Mutating a nanobody against acylphosphatase

The target is a bacterial acylphosphatase: MKRAHIWVSGKVQGVFYRATAKEIAKRLRLKGWVRNLPDGRVEIVAEGDEDALRAFVDWCWEGPPLARVEDVKVVWEEATGEFDDFYVRY

The binder starts as this nanobody: EVQLLESGGGEVQPGGSLRLSCAASGFTISFKSMSWYRQAPGKQREWVSTIVAADYTYYAESVKGRFTISRDNAKNTLYLQMSSLRAEDTAVYYCAKEVIRGGGGLRGEKKYYWGQGTLVTVKP

Folding the sequences together gives this model.
Amino acid sequence: MKRAHIWVSGKVQGVFYRATAKEIAKRLRLKGWVRNLPDGRVEIVAEGDEDALRAFVDWCWEGPPLARVEDVKVVWEEATGEFDDFYVRY
Amino acid sequence: EVQLLESGGGEVQPGGSLRLSCAASGFTISFKSMSWYRQAPGKQREWVSTIVAADYTYYAESVKGRFTISRDNAKNTLYLQMSSLRAEDTAVYYCAKEVIRGGGGLRGEKKYYWGQGTLVTVKP
């Protein structure tokens, strides 16, 4: 089990990014959260299987149809096991 | 080398169904974003559908409820199941994979690998 801390830049707020990220993360059995940052980025913390996390990061580059993703920064960490579901945070 | 080969097009009556296939080589389609586009005579190429990680799917409003995108990872093949076909669905259908990821471009300036296309004709 691994942990990815992710920041997504571009036109990524107001385009259903968080809701779609939640749906995809749940299908991949990832735990954690997604939120909008005041600077216009989307921030995600996800824990789970390493292959599932790599697939999730690949999706982050695509985003939902209305998104225009310009950059995805990933920091890989040891998982804490602290999450029981995947949430949208505010 | 990335190659995409569409097949399954043909002529069909209104209300009919077809399944298009796109055999991919040079990469593994699993977890990748893969799309279908179409181009009617005299029109710009338009987006039809995309499949992404965990087989999450997106559809253009004009095809929602009638078309289903899917893939078979073992066969490295993308599909488009079309049903309730209408005359306005007549087009050359293209399989597409995005070439450029990150690195300093806006998504609106993306480049794609394209297949050769497969013609779907819905009789008037």
């Amino acid at each position: 089990m691994k942990r990815a801390h992710i920041w997504v830049s571009g036109k990524v707020q107001g385009v259903f990014y968080r809701a779609t990220a939640k749906e995809i993360a749940k299908r991949l059995r990832l735990k954690g959260w997604v939120r909008n940052l005041p600077d216009g980025r989307v921030e995600i913390v996800a824990e789970g299987d390493e292959d599932a996390l790599r697939a999730f990061v690949d999706w982050c580059w695509e985003g939902p149809p209305l998104a225009r993703v310009e950059d995805v920064k990933v920091v890989w960490e040891e998982a804490t096991g602290e999450f029981d579901d995947f949430y949208v945070r505010y | 080398e990335v190659q995409l080969l569409e097949s399954g097009g043909g002529e069909v009556q209104p209300g009919g169904s077809l399944r298009l296939s796109c055999a991919a080589s040079g990469f593994t389609i699993s977890f990748k974003s893969m799309s279908w586009y179409r181009q009617a005579p005299g029109k710009q190429r338009e987006w039809v559908s995309t499949i992404v990680a965990a087989d999450y799917t997106y559809y253009a409003e004009s095809v929602k409820g009638r078309f289903t995108i899917s893939r078979d990872n073992a066969k490295n093949t993308l599909y488009l199941q079309m049903s309730s076909l209408r005359a306005e669905d007549t087009a050359v259908y293209y399989c597409a994979k995005e070439v450029i990821r990150g690195g300093g471009g806006l998504r609106g300036e993306k480049k794609y690998y394209w297949g050769q296309g497969t013609l779907v004709t819905v009789k008037p």

The site spans two target helices, one bearing Thr20, Glu23, Ile24, Arg27 and Leu28, the other Ala55, Asp58, Trp59, Trp61 and Glu62, along with the Gly63–Pro65 loop and a nearby strand. Numbering is sequential along each chain, following no antibody scheme. All structures and outcomes are computed, and none is confirmed by experiment. Each design mutates the best binder so far, called the reference.

What does Tyr58→Ser + Leu106→Tyr do? In CDR2, Tyr58 rests against the target's Thr20, Pro64 and Pro65 and hydrogen-bonds to Trp59 and the Gly63 backbone; CDR3's Leu106 has no lasting contact.

Predicted binding is far weaker, and no reliable pose emerges. Losing the ring and its bonds is the likely cause, though neither mutation is tested alone.

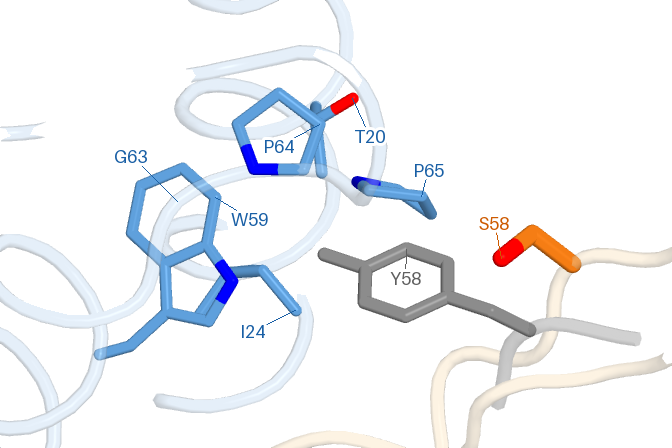
Tyr58→Ser, with the old side chain gray, the new one orange, and target residues including Trp59 and Pro65 blue. Throughout, dashed lines are the polar contacts of just the one model drawn; the description keeps to bonds found in a majority of the models.

What follows from Phe31→Leu + Arg101→Ser, when Phe31 in CDR1 touches the target's Ala55 and Arg101 in CDR3 its Trp61?

Predicted binding hardly changes, so the reference stays. Leucine still reaches Ala55; serine gives up Trp61, while the binder's Arg107 finds the target's Glu70, perhaps compensating.

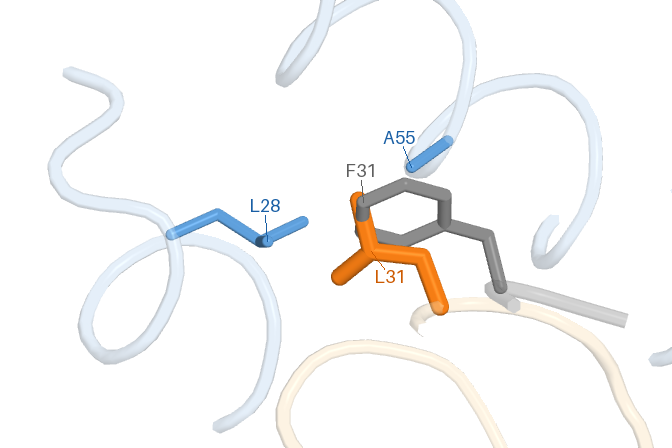
Phe31→Leu beside the target's Leu28 and Ala55.

CDR2's Thr50 grazes the target's Glu62, and CDR3's Gly103 its Trp61. How does Thr50→Arg + Gly103→Leu fare?

It gives weaker predicted binding. The pose is too uncertain for contacts to explain why.

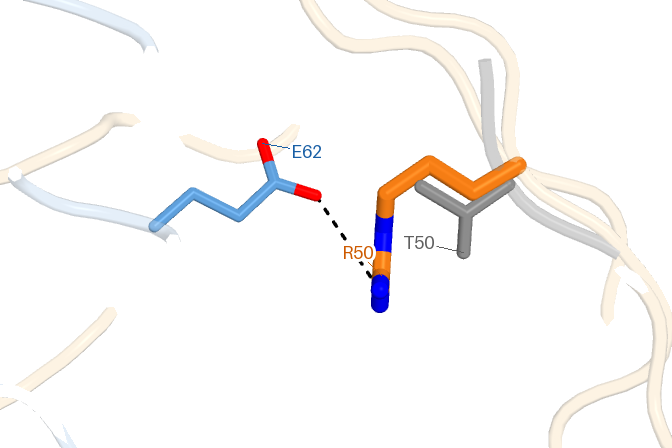
Thr50→Arg beside the target's Glu62.

What about Ser33→Thr + Gly102→Pro? CDR1's Ser33 brushes the target's Asp58 and Glu62, and CDR3's Gly102 its Trp61 and Glu70.

Predicted binding is about level, and neither mutation is kept. Thr33 settles against Glu62, Pro102 skims Trp61, and the binder's Ile100 also meets that ring, so added contact need not mean a gain.

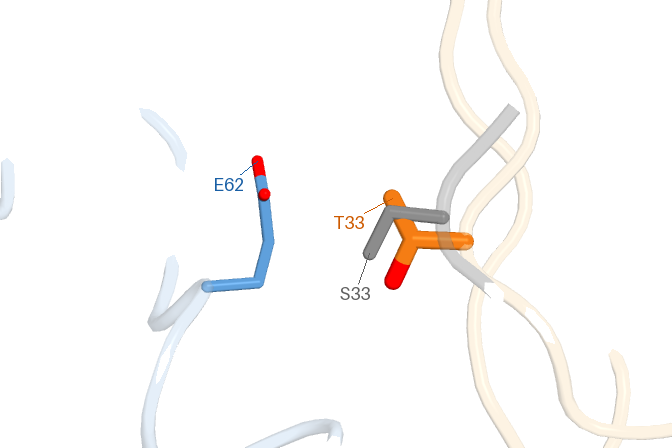
Ser33→Thr next to the target's Glu62.

CDR2's Ala54 lies against the target's Arg27 and Leu28, and CDR3's Glu98 sits near its Glu62. What comes of Ala54→Gly + Glu98→Arg?

Predicted binding is far stronger, and this design becomes the reference. Arg98 forms a salt bridge with Glu62, and the Gly54 backbone hydrogen-bonds to Arg27. The binder shifts: its Ser33 bonds to the target's Asp58, its Thr50 meets Glu62, and its Tyr56 leaves the target's Thr20. Turning repulsion into attraction probably helps, and removing a methyl may let CDR2 sit closer, but the contributions cannot be separated.

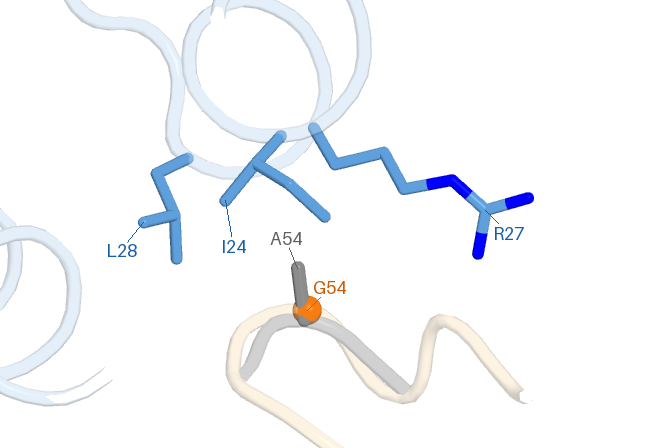
Ala54→Gly near the target's Ile24, Arg27 and Leu28.

How does Ala53→Pro + Gly104→Tyr compare, given that CDR2's Ala53 touches the target's Ala55 and CDR3's Gly104 grazes its Asp71?

Binding is predicted to be weaker. Yet Pro53 adds the target's Trp59, and Tyr104 meets its Arg68 and Val69, bonding to the latter's backbone. The target's Glu62 trades contact with the binder's Thr50 for a salt bridge to Lys110. These contacts do not explain the decline.

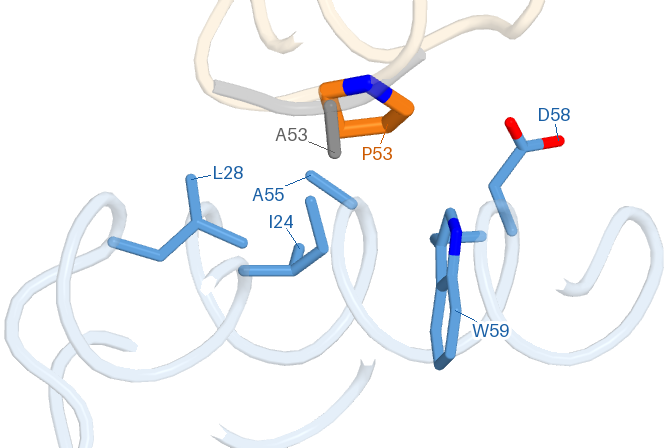
Ala53→Pro near the target's Ala55 and Trp59.

In CDR3, Gly103 now skims the target's Asp71 and Val72, and Lys110 its Ala67. Does Gly103→Met + Lys110→Asn matter?

Predicted binding is much the same, and the reference stands. Neither new residue holds a contact, while the binder's Arg98 gains the target's Trp61. Those glancing contacts seem to contribute little.

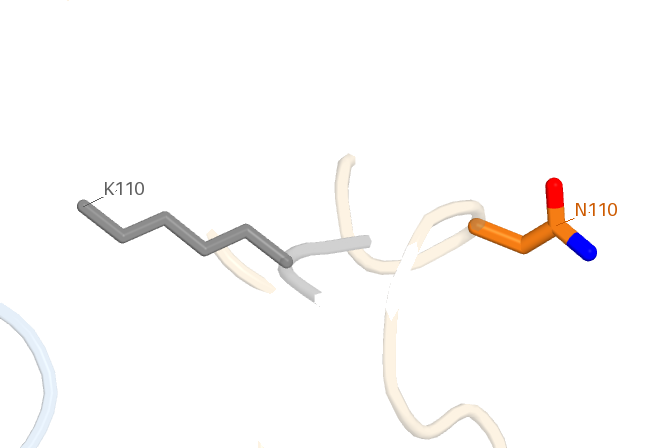
Lys110→Asn, with the old binder overlaid on the new pose and no target residue close enough to draw.

What happens with Ser33→Asn + Tyr56→Ser? Ser33 hydrogen-bonds to the target's Asp58 and touches Glu62, while CDR2's Tyr56 covers the target's Glu23, Ile24 and Arg27.

Far weaker predicted binding results. In a different pose, Asn33 bonds to the target's Glu62 and Gly63 and touches Pro65, but Ser56 has no stable contact. The new polar bonds apparently cannot replace what is lost.

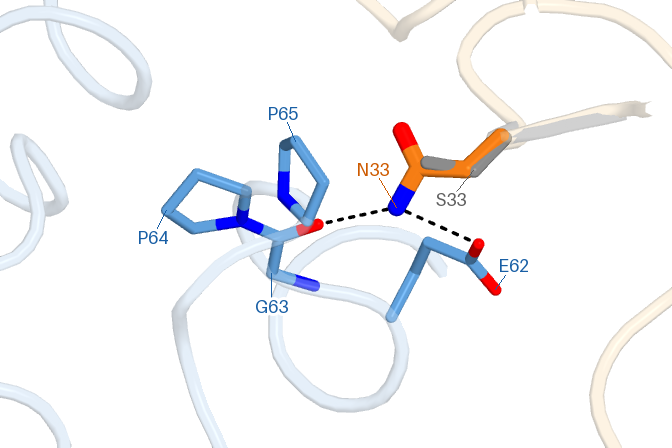
Ser33→Asn by the target's Glu62, Gly63 and Pro65, with the old binder overlaid on the new pose.

What if that same tyrosine changes through Tyr56→Val + Gly108→His, where CDR3's Gly108 has no regular target partner?

Predicted binding is much weaker. Val56 keeps the target's Ile24 and Arg27 but loses Glu23, and the binder's Tyr58 loses its bond to the target's Gly63. His108 stays free, so the shorter side chain at 56 is the likelier cause.

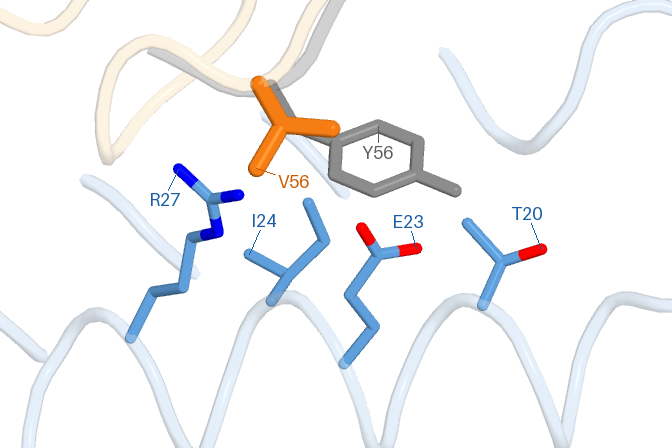
Tyr56→Val by the target's Glu23, Ile24 and Arg27.

Tyr58 still bonds to the target's Trp59 and Gly63, and Gly108 remains unengaged. Where does Tyr58→Ile + Gly108→Val lead?

It leads to far weaker predicted binding, without a dependable pose. Hydrophobic bulk alone seems insufficient at 58, although losing glycine's flexibility could also matter.

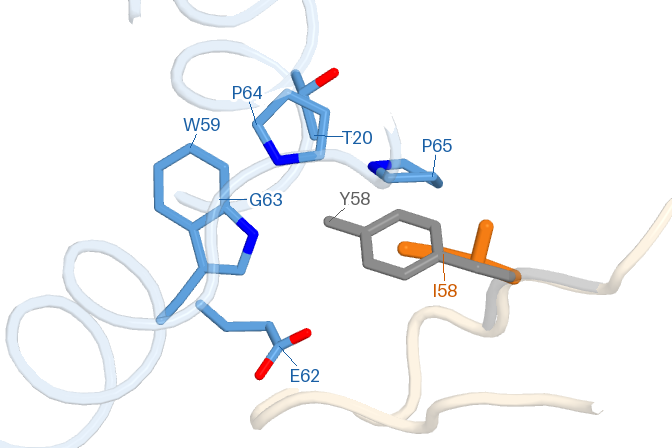
Tyr58→Ile overlaid on the earlier design's pose, near the target's Trp59, Gly63 and Pro65.

How does Tyr58→Phe + Arg98→Ser do, altering that same tyrosine and the arginine paired with the target's Glu62?

Modelled binding is far weaker. Phe58 touches the target's Thr20 and Pro65 but, lacking a hydroxyl, makes neither hydrogen bond. Ser98 hydrogen-bonds to Glu62, which also gains a salt bridge from the binder's Lys110. Either mutation could be responsible.

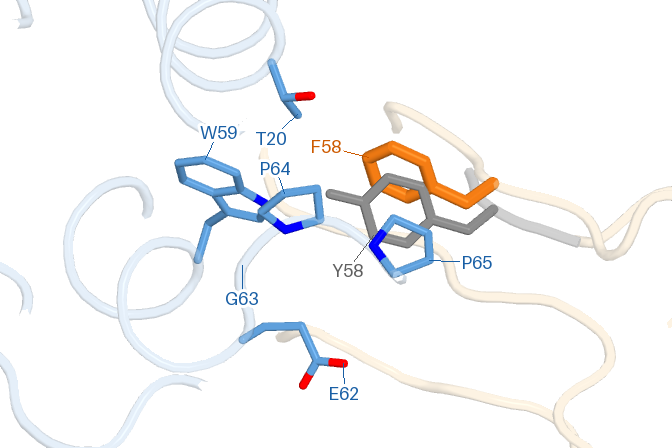
Tyr58→Phe among the target's Thr20, Trp59 and Pro65.

With Tyr56 on the target's Glu23, Ile24 and Arg27, and Lys110 brushing its Ala67, what does Tyr56→Ile + Lys110→Arg bring?

Predicted binding weakens sharply. Ile56 keeps those partners and Arg110 only grazes the target, but the binder's Tyr58 loses its hydrogen bonds and its contact with the target's Pro64. Tyr56 may therefore help position its neighbour.

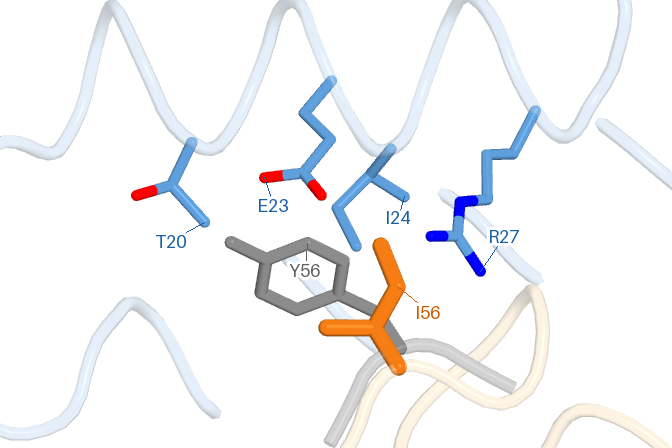
Tyr56→Ile facing the target's Glu23, Ile24 and Arg27.

What is the effect of Ser33→Ile + Arg101→Ser? Ser33 bonds to the target's Asp58 and touches Glu62; Arg101 now has no lasting contact.

Much stronger predicted binding makes this the reference. Ile33 lies against Glu62 without the Asp58 bonds. The binder's Phe31 and Val52 gain the target's Leu28 and Ile24 respectively, and the binder's Asp55 backbone bonds to the target's Arg27. Better seating on that helix plausibly outweighs the lost bonds, though neither mutation can be credited alone.

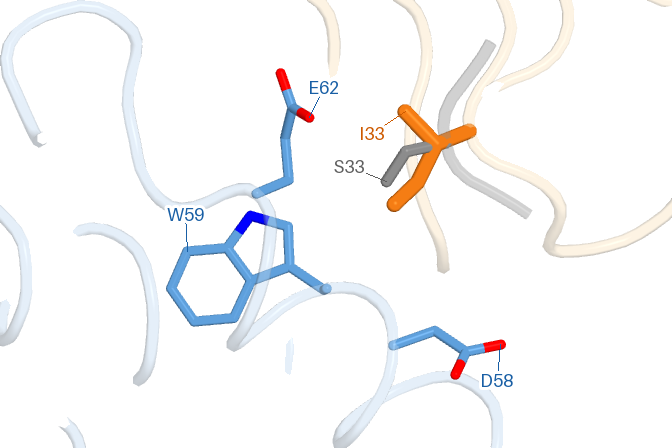
Ser33→Ile near the target's Asp58, Trp59 and Glu62.

Gly54 bonds through its backbone to the target's Arg27, and Arg98 pairs with the target's Glu62. What does Gly54→Ala + Arg98→Pro yield?

Binding is predicted to be far weaker. Ala54 keeps the bond and touches the target's Arg27 and Leu28, but Pro98 disengages, and the binder's Val52 and Ile100 lose the target's Ile24 and Asp58 respectively. The missing salt bridge probably matters, perhaps alongside proline's rigidity or alanine's added bulk.

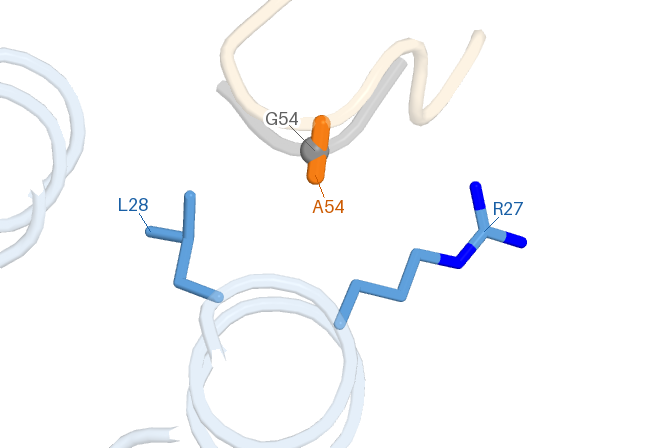
Gly54→Ala beside the target's Arg27 and Leu28.

What of Arg98→Thr + Leu106→Tyr, replacing that salt-bridging arginine and a leucine with no settled contact?

Predicted binding is much weaker. Thr98 scarcely reaches the target's Glu62 and Tyr106 stays unengaged, which points to the lost charge pair.

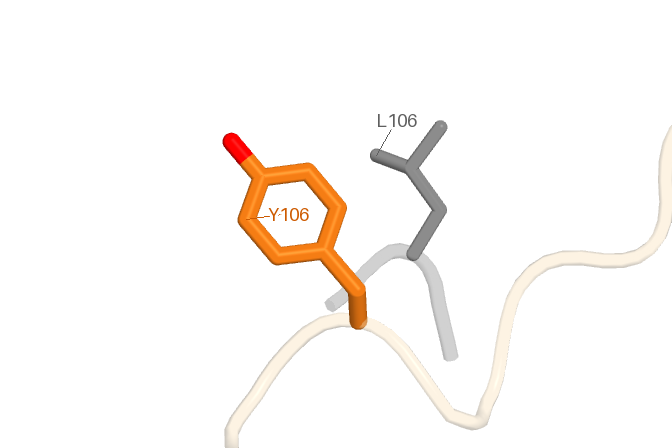
Leu106→Tyr, with the old binder overlaid on the new pose and no target residue within drawing range.

In this reference, Lys110 also forms a salt bridge with the target's Glu62, and Tyr58 retains its original partners. How does Tyr58→Phe + Lys110→His turn out?

The prediction is far weaker binding. Phe58 preserves the ring's contacts but not the hydrogen bonds, and His110 leaves Glu62. Both polar losses may contribute, despite the binder's Arg107 reaching the target's Arg68.

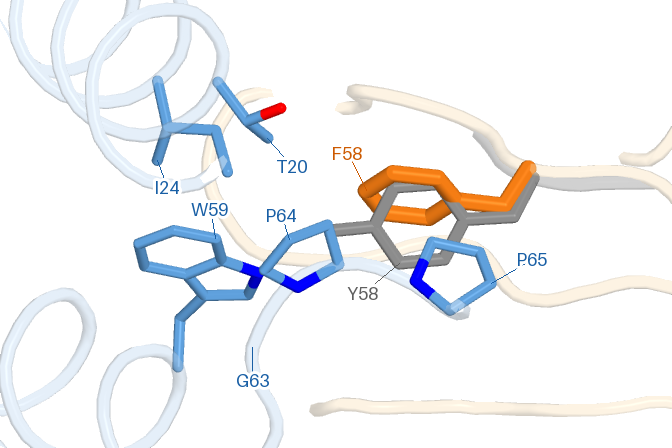
Tyr58→Phe by the target's Trp59, Gly63 and Pro64.

Phe31 touches the target's Leu28 and Ala55, while CDR3's Glu109 has no stable partner. What does Phe31→Leu + Glu109→Arg change?

Predicted binding is essentially unchanged, so the reference is retained. Leu31 keeps only Ala55, Arg109 stays free, and the binder's Ile33 gains the target's Asp58. A smaller hydrophobic residue again seems tolerated at 31.

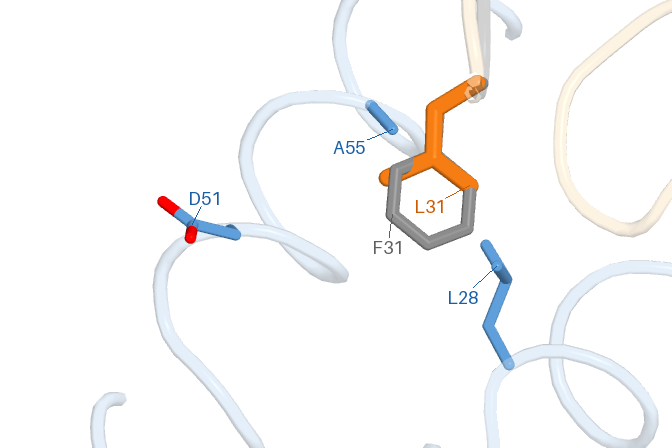
Phe31→Leu near the target's Leu28, Asp51 and Ala55.

The best design, with far stronger predicted binding than the start and a confidently modelled interface, carries Ser33→Ile + Ala54→Gly + Glu98→Arg + Arg101→Ser: EVQLLESGGGEVQPGGSLRLSCAASGFTISFKIMSWYRQAPGKQREWVSTIVAGDYTYYAESVKGRFTISRDNAKNTLYLQMSSLRAEDTAVYYCAKRVISGGGGLRGEKKYYWGQGTLVTVKP

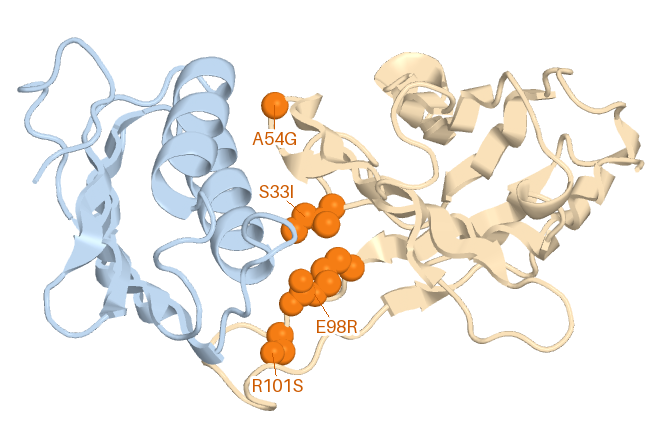
The whole final complex, with the target pale blue, the binder pale orange, and side chains that differ from the start as orange spheres.

The predictions favor a binder built around two CDR2 tyrosines. Tyr58 offers a ring to the target's Thr20, Pro64 and Pro65 and a hydroxyl to Trp59 and Gly63, while Tyr56 spreads over the target's helix from Thr20 to Arg27. They also favor positive charge facing the target's Glu62, supplied by Arg98 and supported by Lys110.

Around these, the favored binder sets hydrophobic side chains at 31, 33, 52, 53 and 100 against the helices and presents the backbone of Gly54 and Asp55 to the target's Arg27. Because mutations come in pairs, individual roles remain inferences. Still, the predictions argue against shrinking either tyrosine, removing the Tyr58 hydroxyl, or putting an acidic or neutral residue at 98.